# Fitting a minibinder to a Pseudomonas DUF1652 protein

We start with a helical minibinder of 76 residues, which lays its first two helices against a DUF1652 domain-containing protein from Pseudomonas. Every structure here, and every verdict on binding, comes from computation rather than measurement.

Target sequence: MQALGLCPLEMRQIIESEFLPLRCECLEEEGNTLMIRIHNPDTGQVDLSVSGIAHERFSSSRAILQLVGELRDELRHKQMPHAKAS

Starting design: SISEEDYRLFKLLYKIHRAQLKRSKKQRKIVRNKLLEEVKDFSKKQKKEFLRFFLENYDPNNPEEAEFARLLRERV

Predicted structure:
Amino acid sequence: MQALGLCPLEMRQIIESEFLPLRCECLEEEGNTLMIRIHNPDTGQVDLSVSGIAHERFSSSRAILQLVGELRDELRHKQMPHAKAS
Amino acid sequence: SISEEDYRLFKLLYKIHRAQLKRSKKQRKIVRNKLLEEVKDFSKKQKKEFLRFFLENYDPNNPEEAEFARLLRERV
């Protein structure tokens, strides 16, 4: 099990940069977990908020990319609001 | 050529490398060693491709980046 050696501030900055130009906040929680909050660039509204993210999700560059991809996929699903049958 | 997934991985590794350059000497060593350990797990092809990617982007006049390039060459 290998960590990247990043301090929490640097880890936060790396994660937030992967979502640009979207504004992302990565916050530390009690219990050594992280919360990621992603804001709509047009409205400022929070489009996605995920808490309880285990530190293992940040243990390698590949793990980070997997997490980022999962969150971007969730954003895409939230941005398809047309539940009406077409 | 480099796969899309490998390219994203190499960019992230490079971003982390660039970020650590602003840290203290002690912290730079820690991060650099972690990056090298992650590269160690790459396939032979990925190691060669990452070395080429790094050499195309780094600042050879920065001693810390030059040292990382040297360490990568030893491990490819």

On helix 1, the binder's L9, L12 and L13 gather around target S61, with the first two also reaching target L65. Binder I16 rests on target L4, L6 and I14. Binder K15 and R23 form salt bridges with target E18 and E10, respectively. On helix 2, binder V31 and K34 lie along the target's N-terminal loop, and binder E38 hydrogen-bonds to target S61.

Mutations always refer to the binder. Each mutant is built on the reference, our best design so far, and compared with it.

## The two binding helices and the loop between them

We begin with R23N, V31I and Q46K. Binder R23 pairs with target E10, V31 sits on target G5 and L6, and Q46 grazes target R62. Where these mutations are made, predicted affinity slips, so we keep the starting design. I31 holds the same contacts and K46 has no steady partner, while N23 only skims the target. Losing the salt bridge with little in return may be the cost.

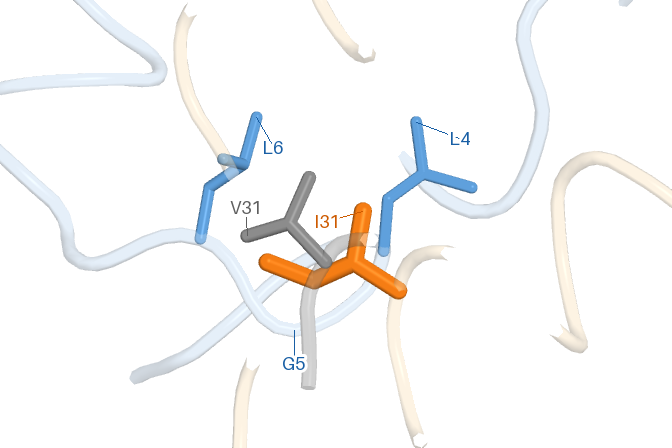
V31I beside target L4, G5 and L6, with the old side chain gray, the new one orange and the target's residues blue. Here and below, any dashes link polar atoms that lie close in one sampled model; the text counts only contacts that most of the models share.

Next is E37L, at a helix 2 position with no steady target contact. Its computed effect is essentially null, and we leave it behind. Leucine finds no partner either, which probably explains the indifference.

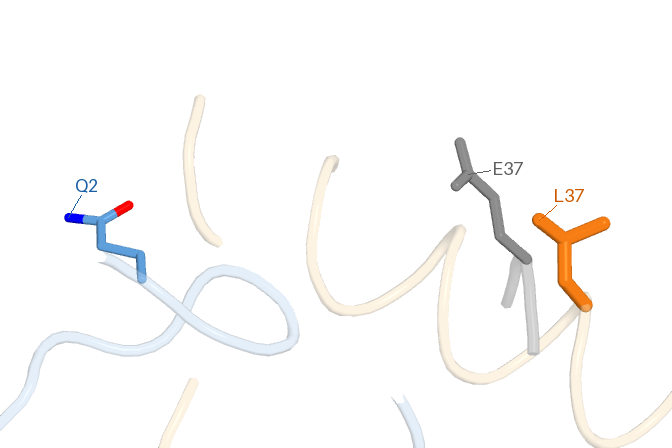
E37L with target Q2.

Now take L12K, R23K, V31Y and K34E. Binder L12 lies against target S61, I64 and L65, R23 against target E10, and the other two against the target's N-terminal loop. By prediction, this set probably impairs binding severely, and we drop it. No reliable pose emerges. A lysine facing hydrophobic side chains is one suspect among several.

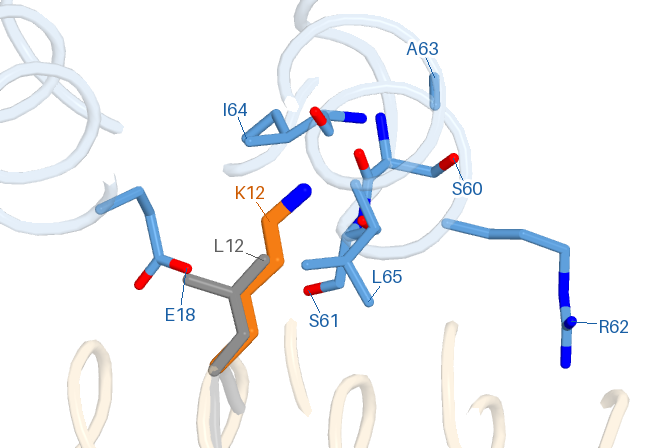
L12K laid onto the earlier design's pose, near target E18, S61, I64 and L65.

## The target helix around S61

L12I changes only the leucine that touches target S61, I64 and L65. Here predicted affinity climbs, and the mutant becomes the reference. Isoleucine keeps those neighbors and also packs against target E18. Since the two side chains are isomers, the gain probably comes from shape, with branching nearer the backbone suiting this patch.

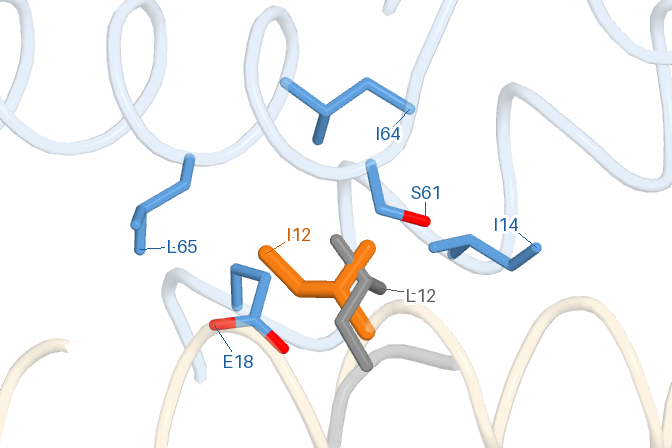
L12I among target I14, E18, S61, I64 and L65.

We then combine L13M, Q20S, K34R and E65A. Binder L13 rests on target S61, Q20 brushes target L6, K34 lies on target L4, and E65 has no steady contact. The computed effect is favorable, so all four go forward. The new side chains add no contacts, and M13 touches target S61 more lightly. However, binder Q27 now hydrogen-bonds to the backbone of target G5. That may help, though we cannot credit any single mutation.

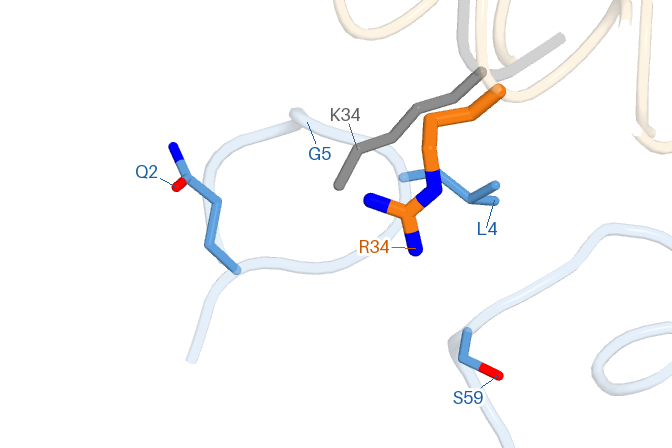
K34R beside target Q2, L4, G5 and S59.

Consider E5M, I30V, R34Y and E38Q. Binder E5 touches target L65, I30 grazes target G5, and R34 rests on target L4. Binder E38 hydrogen-bonds to target S61 and the backbone of target R62. The prediction is that this group impairs binding, and the reference stands. Y34 takes over bonding to target S61, but Q38 makes only glancing contact, and the binder's Q27 bond disappears. Perhaps glutamate's charge makes it the better acceptor here, and tyrosine cannot make up the loss.

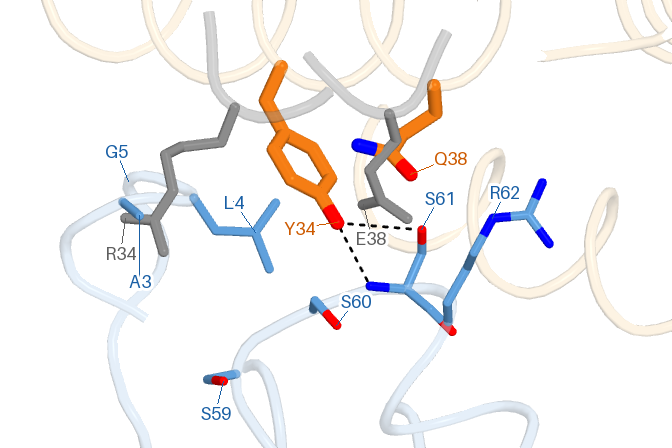
R34Y and E38Q near target L4, S60, S61 and R62.

I12N replaces the isoleucine nestled among target E18, S61, I64 and L65. With this mutation, predicted affinity falls sharply, and we keep isoleucine. Asparagine gains a hydrogen bond to target E18 but loses contact with target I64, and the binder's Q27 bond goes too. The sizes are similar, so the likely lesson is that a polar bond does not repay the lost hydrophobic packing.

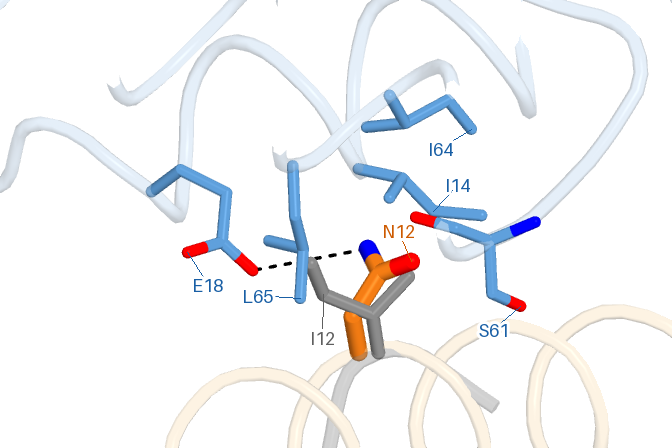
I12N among target I14, E18, S61, I64 and L65.

## The side facing target E10 and E18

Next come M13Q, R23E and Q27A. Binder M13 skims target S61, R23 pairs with target E10, and Q27 bonds to the backbone of target G5. The computed effect is strongly unfavorable, and we discard the set. Without a trustworthy pose we can only infer why: E23 would face another acid, and alanine cannot supply glutamine's hydrogen bond.

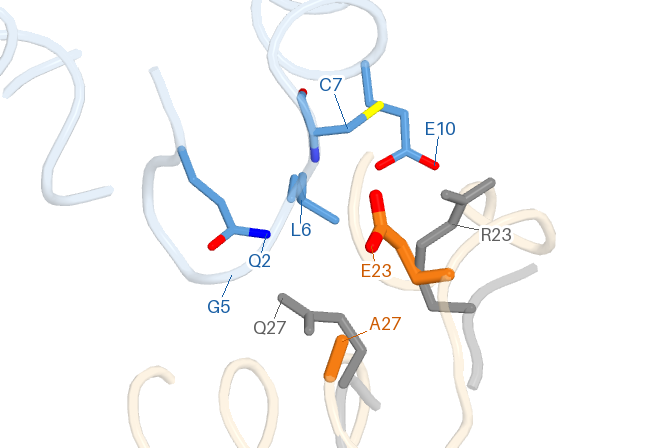
R23E and Q27A laid onto the earlier design's pose, near target G5, L6, C7 and E10.

Now we make K15I, I16V, E38I and F42R. Binder K15 bonds to target S17 and E18, I16 covers target L4 and L6, E38 bonds to target S61 and R62, and F42 leans on target R62. In the model these probably impair binding badly, so none is kept. The complex has no dependable arrangement. Plausibly, the isoleucines remove two polar anchors, while R42 brings positive charge toward a target arginine.

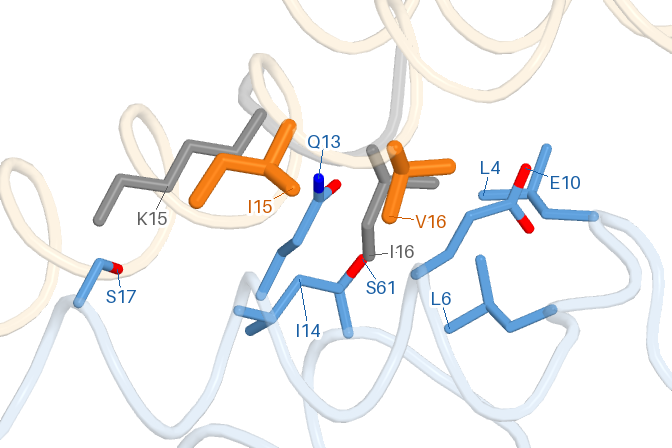
I16V and K15I near target L4, L6, I14 and S17.

The next mutant carries I12K, R23N and Q46R. The old residues meet the target's I64 and L65 patch, its E10 and, faintly, its R62. Where these are made, predicted affinity plunges, and the reference is unchanged. Again the pose is uncertain. Lysine's charge probably suits the hydrophobic patch poorly, although it has never come alone.

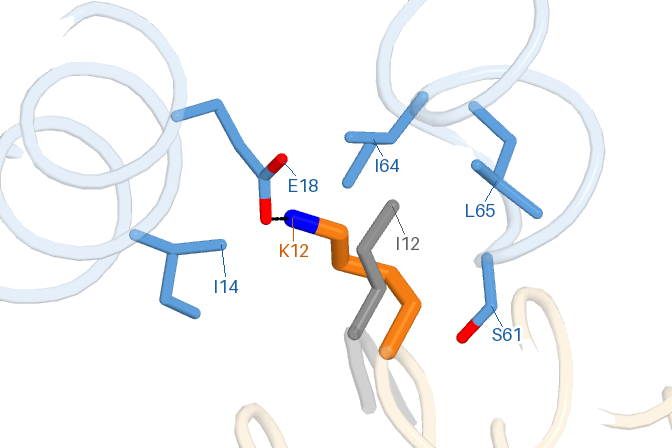
I12K among target I14, E18, S61, I64 and L65.

Then we try A19W, R23Y and E38S. Binder A19 sits against target L6 and E10, R23 pairs with that same E10, and E38 holds target S61 and R62. The computed effect is heavily unfavorable, with no credible pose, and we set the mutant aside. Tryptophan may crowd a space that fits alanine, and serine may be too short to replace glutamate, but we cannot apportion the blame.

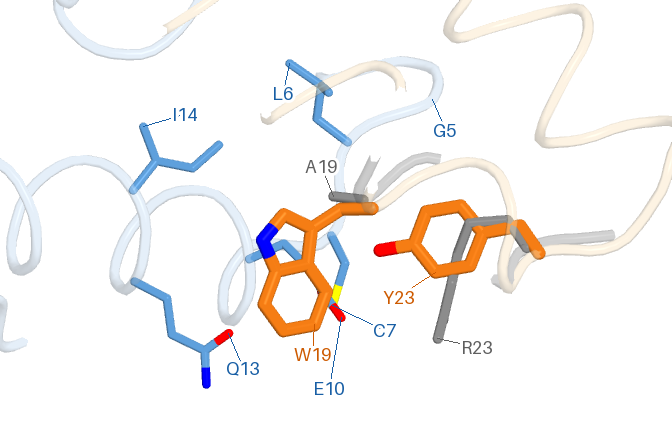
A19W and R23Y near target L6, C7, E10 and I14.

## The rim, the central patch and the binder's other faces

R8Q alters an arginine that lies near another positive charge, target R72. This is predicted to make little difference, so arginine stays. Glutamine removes the like-charge pairing but only brushes target E18, L65 and R72, and binder E38 loses its bond to the backbone of target R62. The repulsion may be mild, or the effects may cancel.

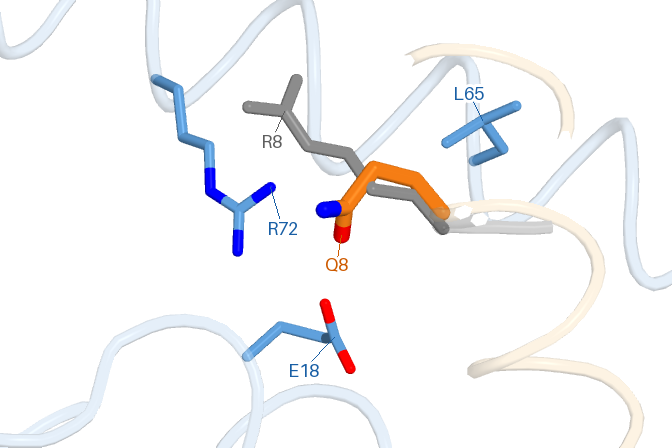
R8Q with target E18, L65 and R72.

I30L changes a residue that just reaches target G5. Predicted affinity is preserved, and the reference stays put. Leucine settles more fully against that glycine, but this extra packing apparently adds little.

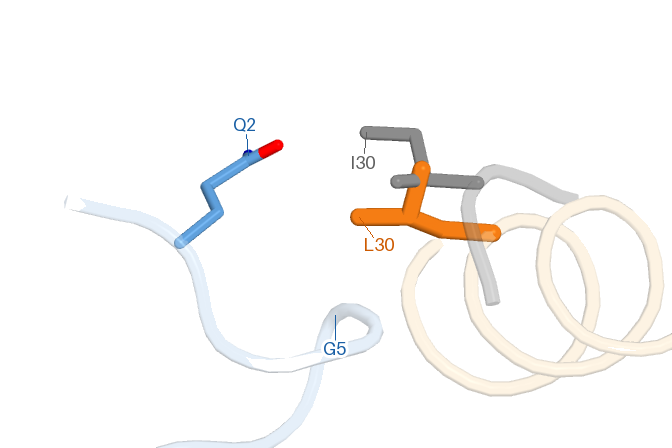
I30L beside target Q2 and G5.

Now come L9I, I12A and R34A. Binder L9 contacts target S61, R62 and L65, I12 fills the neighboring patch, and R34 covers target L4. The computed effect is very unfavorable, and we reject the set. No convincing pose remains, perhaps because the alanines strip packing from both helices at once.

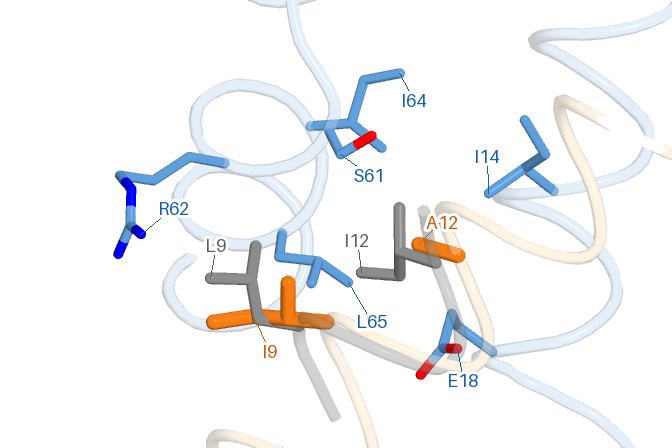
I12A and L9I near target S61, R62, I64 and L65.

Y14L, K40P and K48I change binder residues with no steady target contact. Together, the model suggests, they improve binding, and this mutant becomes the reference. The new residues have no steady partners either, so contacts do not explain the gain. An effect on the binder's own fold is possible.

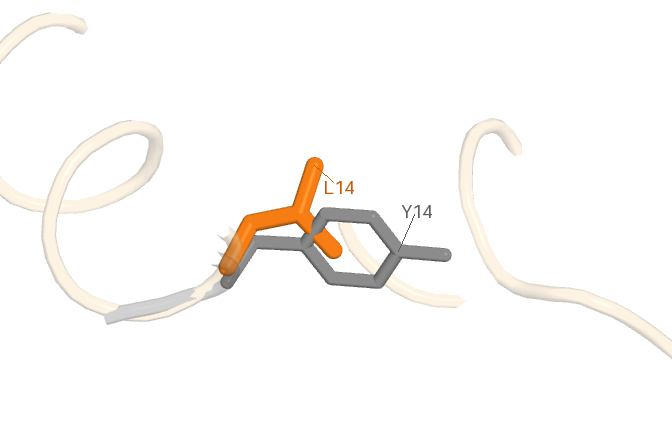
Y14L, with no target residue close enough to be drawn.

## The target's N-terminal loop and its neighbors

We move to I16V, R23G and R34K. Binder I16 touches target L4, L6 and I14, R23 pairs with target E10, and R34 rests on target L4. With these mutations, predicted affinity drops steeply, and we keep the reference. The binder shifts, and none of the new residues holds a steady contact. Trimming all three together may leave too little grip on this region.

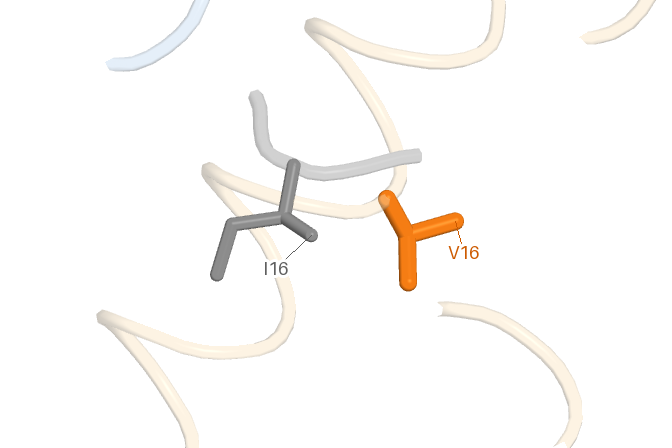
I16V with the old binder laid onto the new pose, and no target residue close enough to be drawn.

Take I12F, V31A and R34H. Binder I12 occupies the patch at target I64 and L65, V31 touches target G5 and L6, and R34 touches target L4. The computed effect is unfavorable, so these are not carried forward. F12 adds target I14 to its neighbors and H34 stays on target L4, but A31 loses target L6. That loss, or an awkward fit of the larger ring, could be responsible.

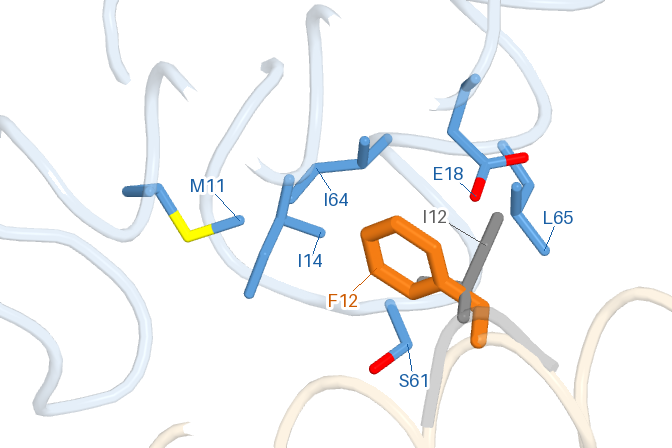
I12F among target M11, I14, E18, S61, I64 and L65.

Now consider Y7E, I16V and R23Y. Binder Y7 has no steady contact, I16 lies on target L4, L6 and I14, and R23 forms its salt bridge with target E10. These are predicted to improve binding, and we adopt them. E7 stays out of contact, and V16 gives up target I14. Y23 packs against target L6 and E10 and hydrogen-bonds to the backbone of target C7, while binder K22 takes over the salt bridge. That exchange may explain the gain. Both I16V and R23Y appeared earlier in much poorer mutants, so the accompanying mutations evidently matter.

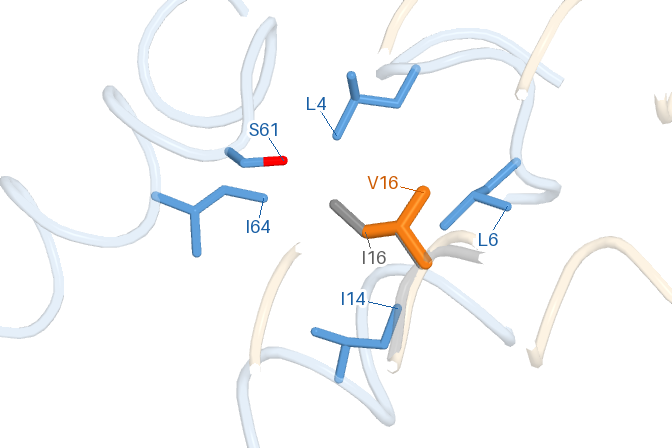
I16V near target L4, L6, I14, S61 and I64.

## What this target wants

That last mutant is the best overall, with a confidently modelled interface and far better predicted binding than the start. It carries Y7E, L12I, L13M, Y14L, I16V, Q20S, R23Y, K34R, K40P, K48I and E65A.

Final design: SISEEDERLFKIMLKVHRASLKYSKKQRKIVRNRLLEEVPDFSKKQKIEFLRFFLENYDPNNPEAAEFARLLRERV

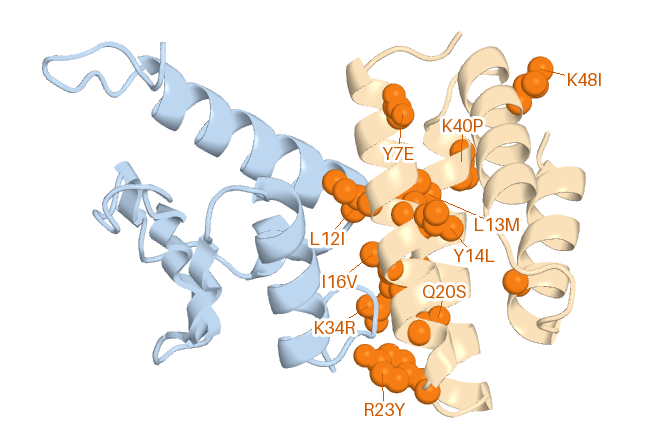
The whole final complex, with the target pale blue, the binder pale orange and side chains that differ from the start as orange spheres.

The predictions favor a medium-sized hydrophobic side chain at binder position 12, against target I64 and L65. Isoleucine does best of those tried, with binder L9 packing alongside. Asparagine is costly by itself, and mutants containing lysine, alanine or phenylalanine there also score below their reference.

The remaining preferences are less certain, because they rest on combined mutations. The predictions favor keeping binder E38 to accept hydrogen bonds around target S61, and binder K15 to meet target S17 and E18. Target E10 appears to want a positive partner, either binder R23 or binder K22 with tyrosine at position 23. Along the target's N-terminal loop, the favored design offers aliphatic side chains at binder positions 16 and 31, a small alanine at 19, a hydrogen-bonding glutamine at 27 and arginine at 34.

They argue against polar groups in the hydrophobic patch, an acid facing target E10, and removing several anchors at once. The single mutations at binder positions 8, 30 and 37 offer no predicted gain.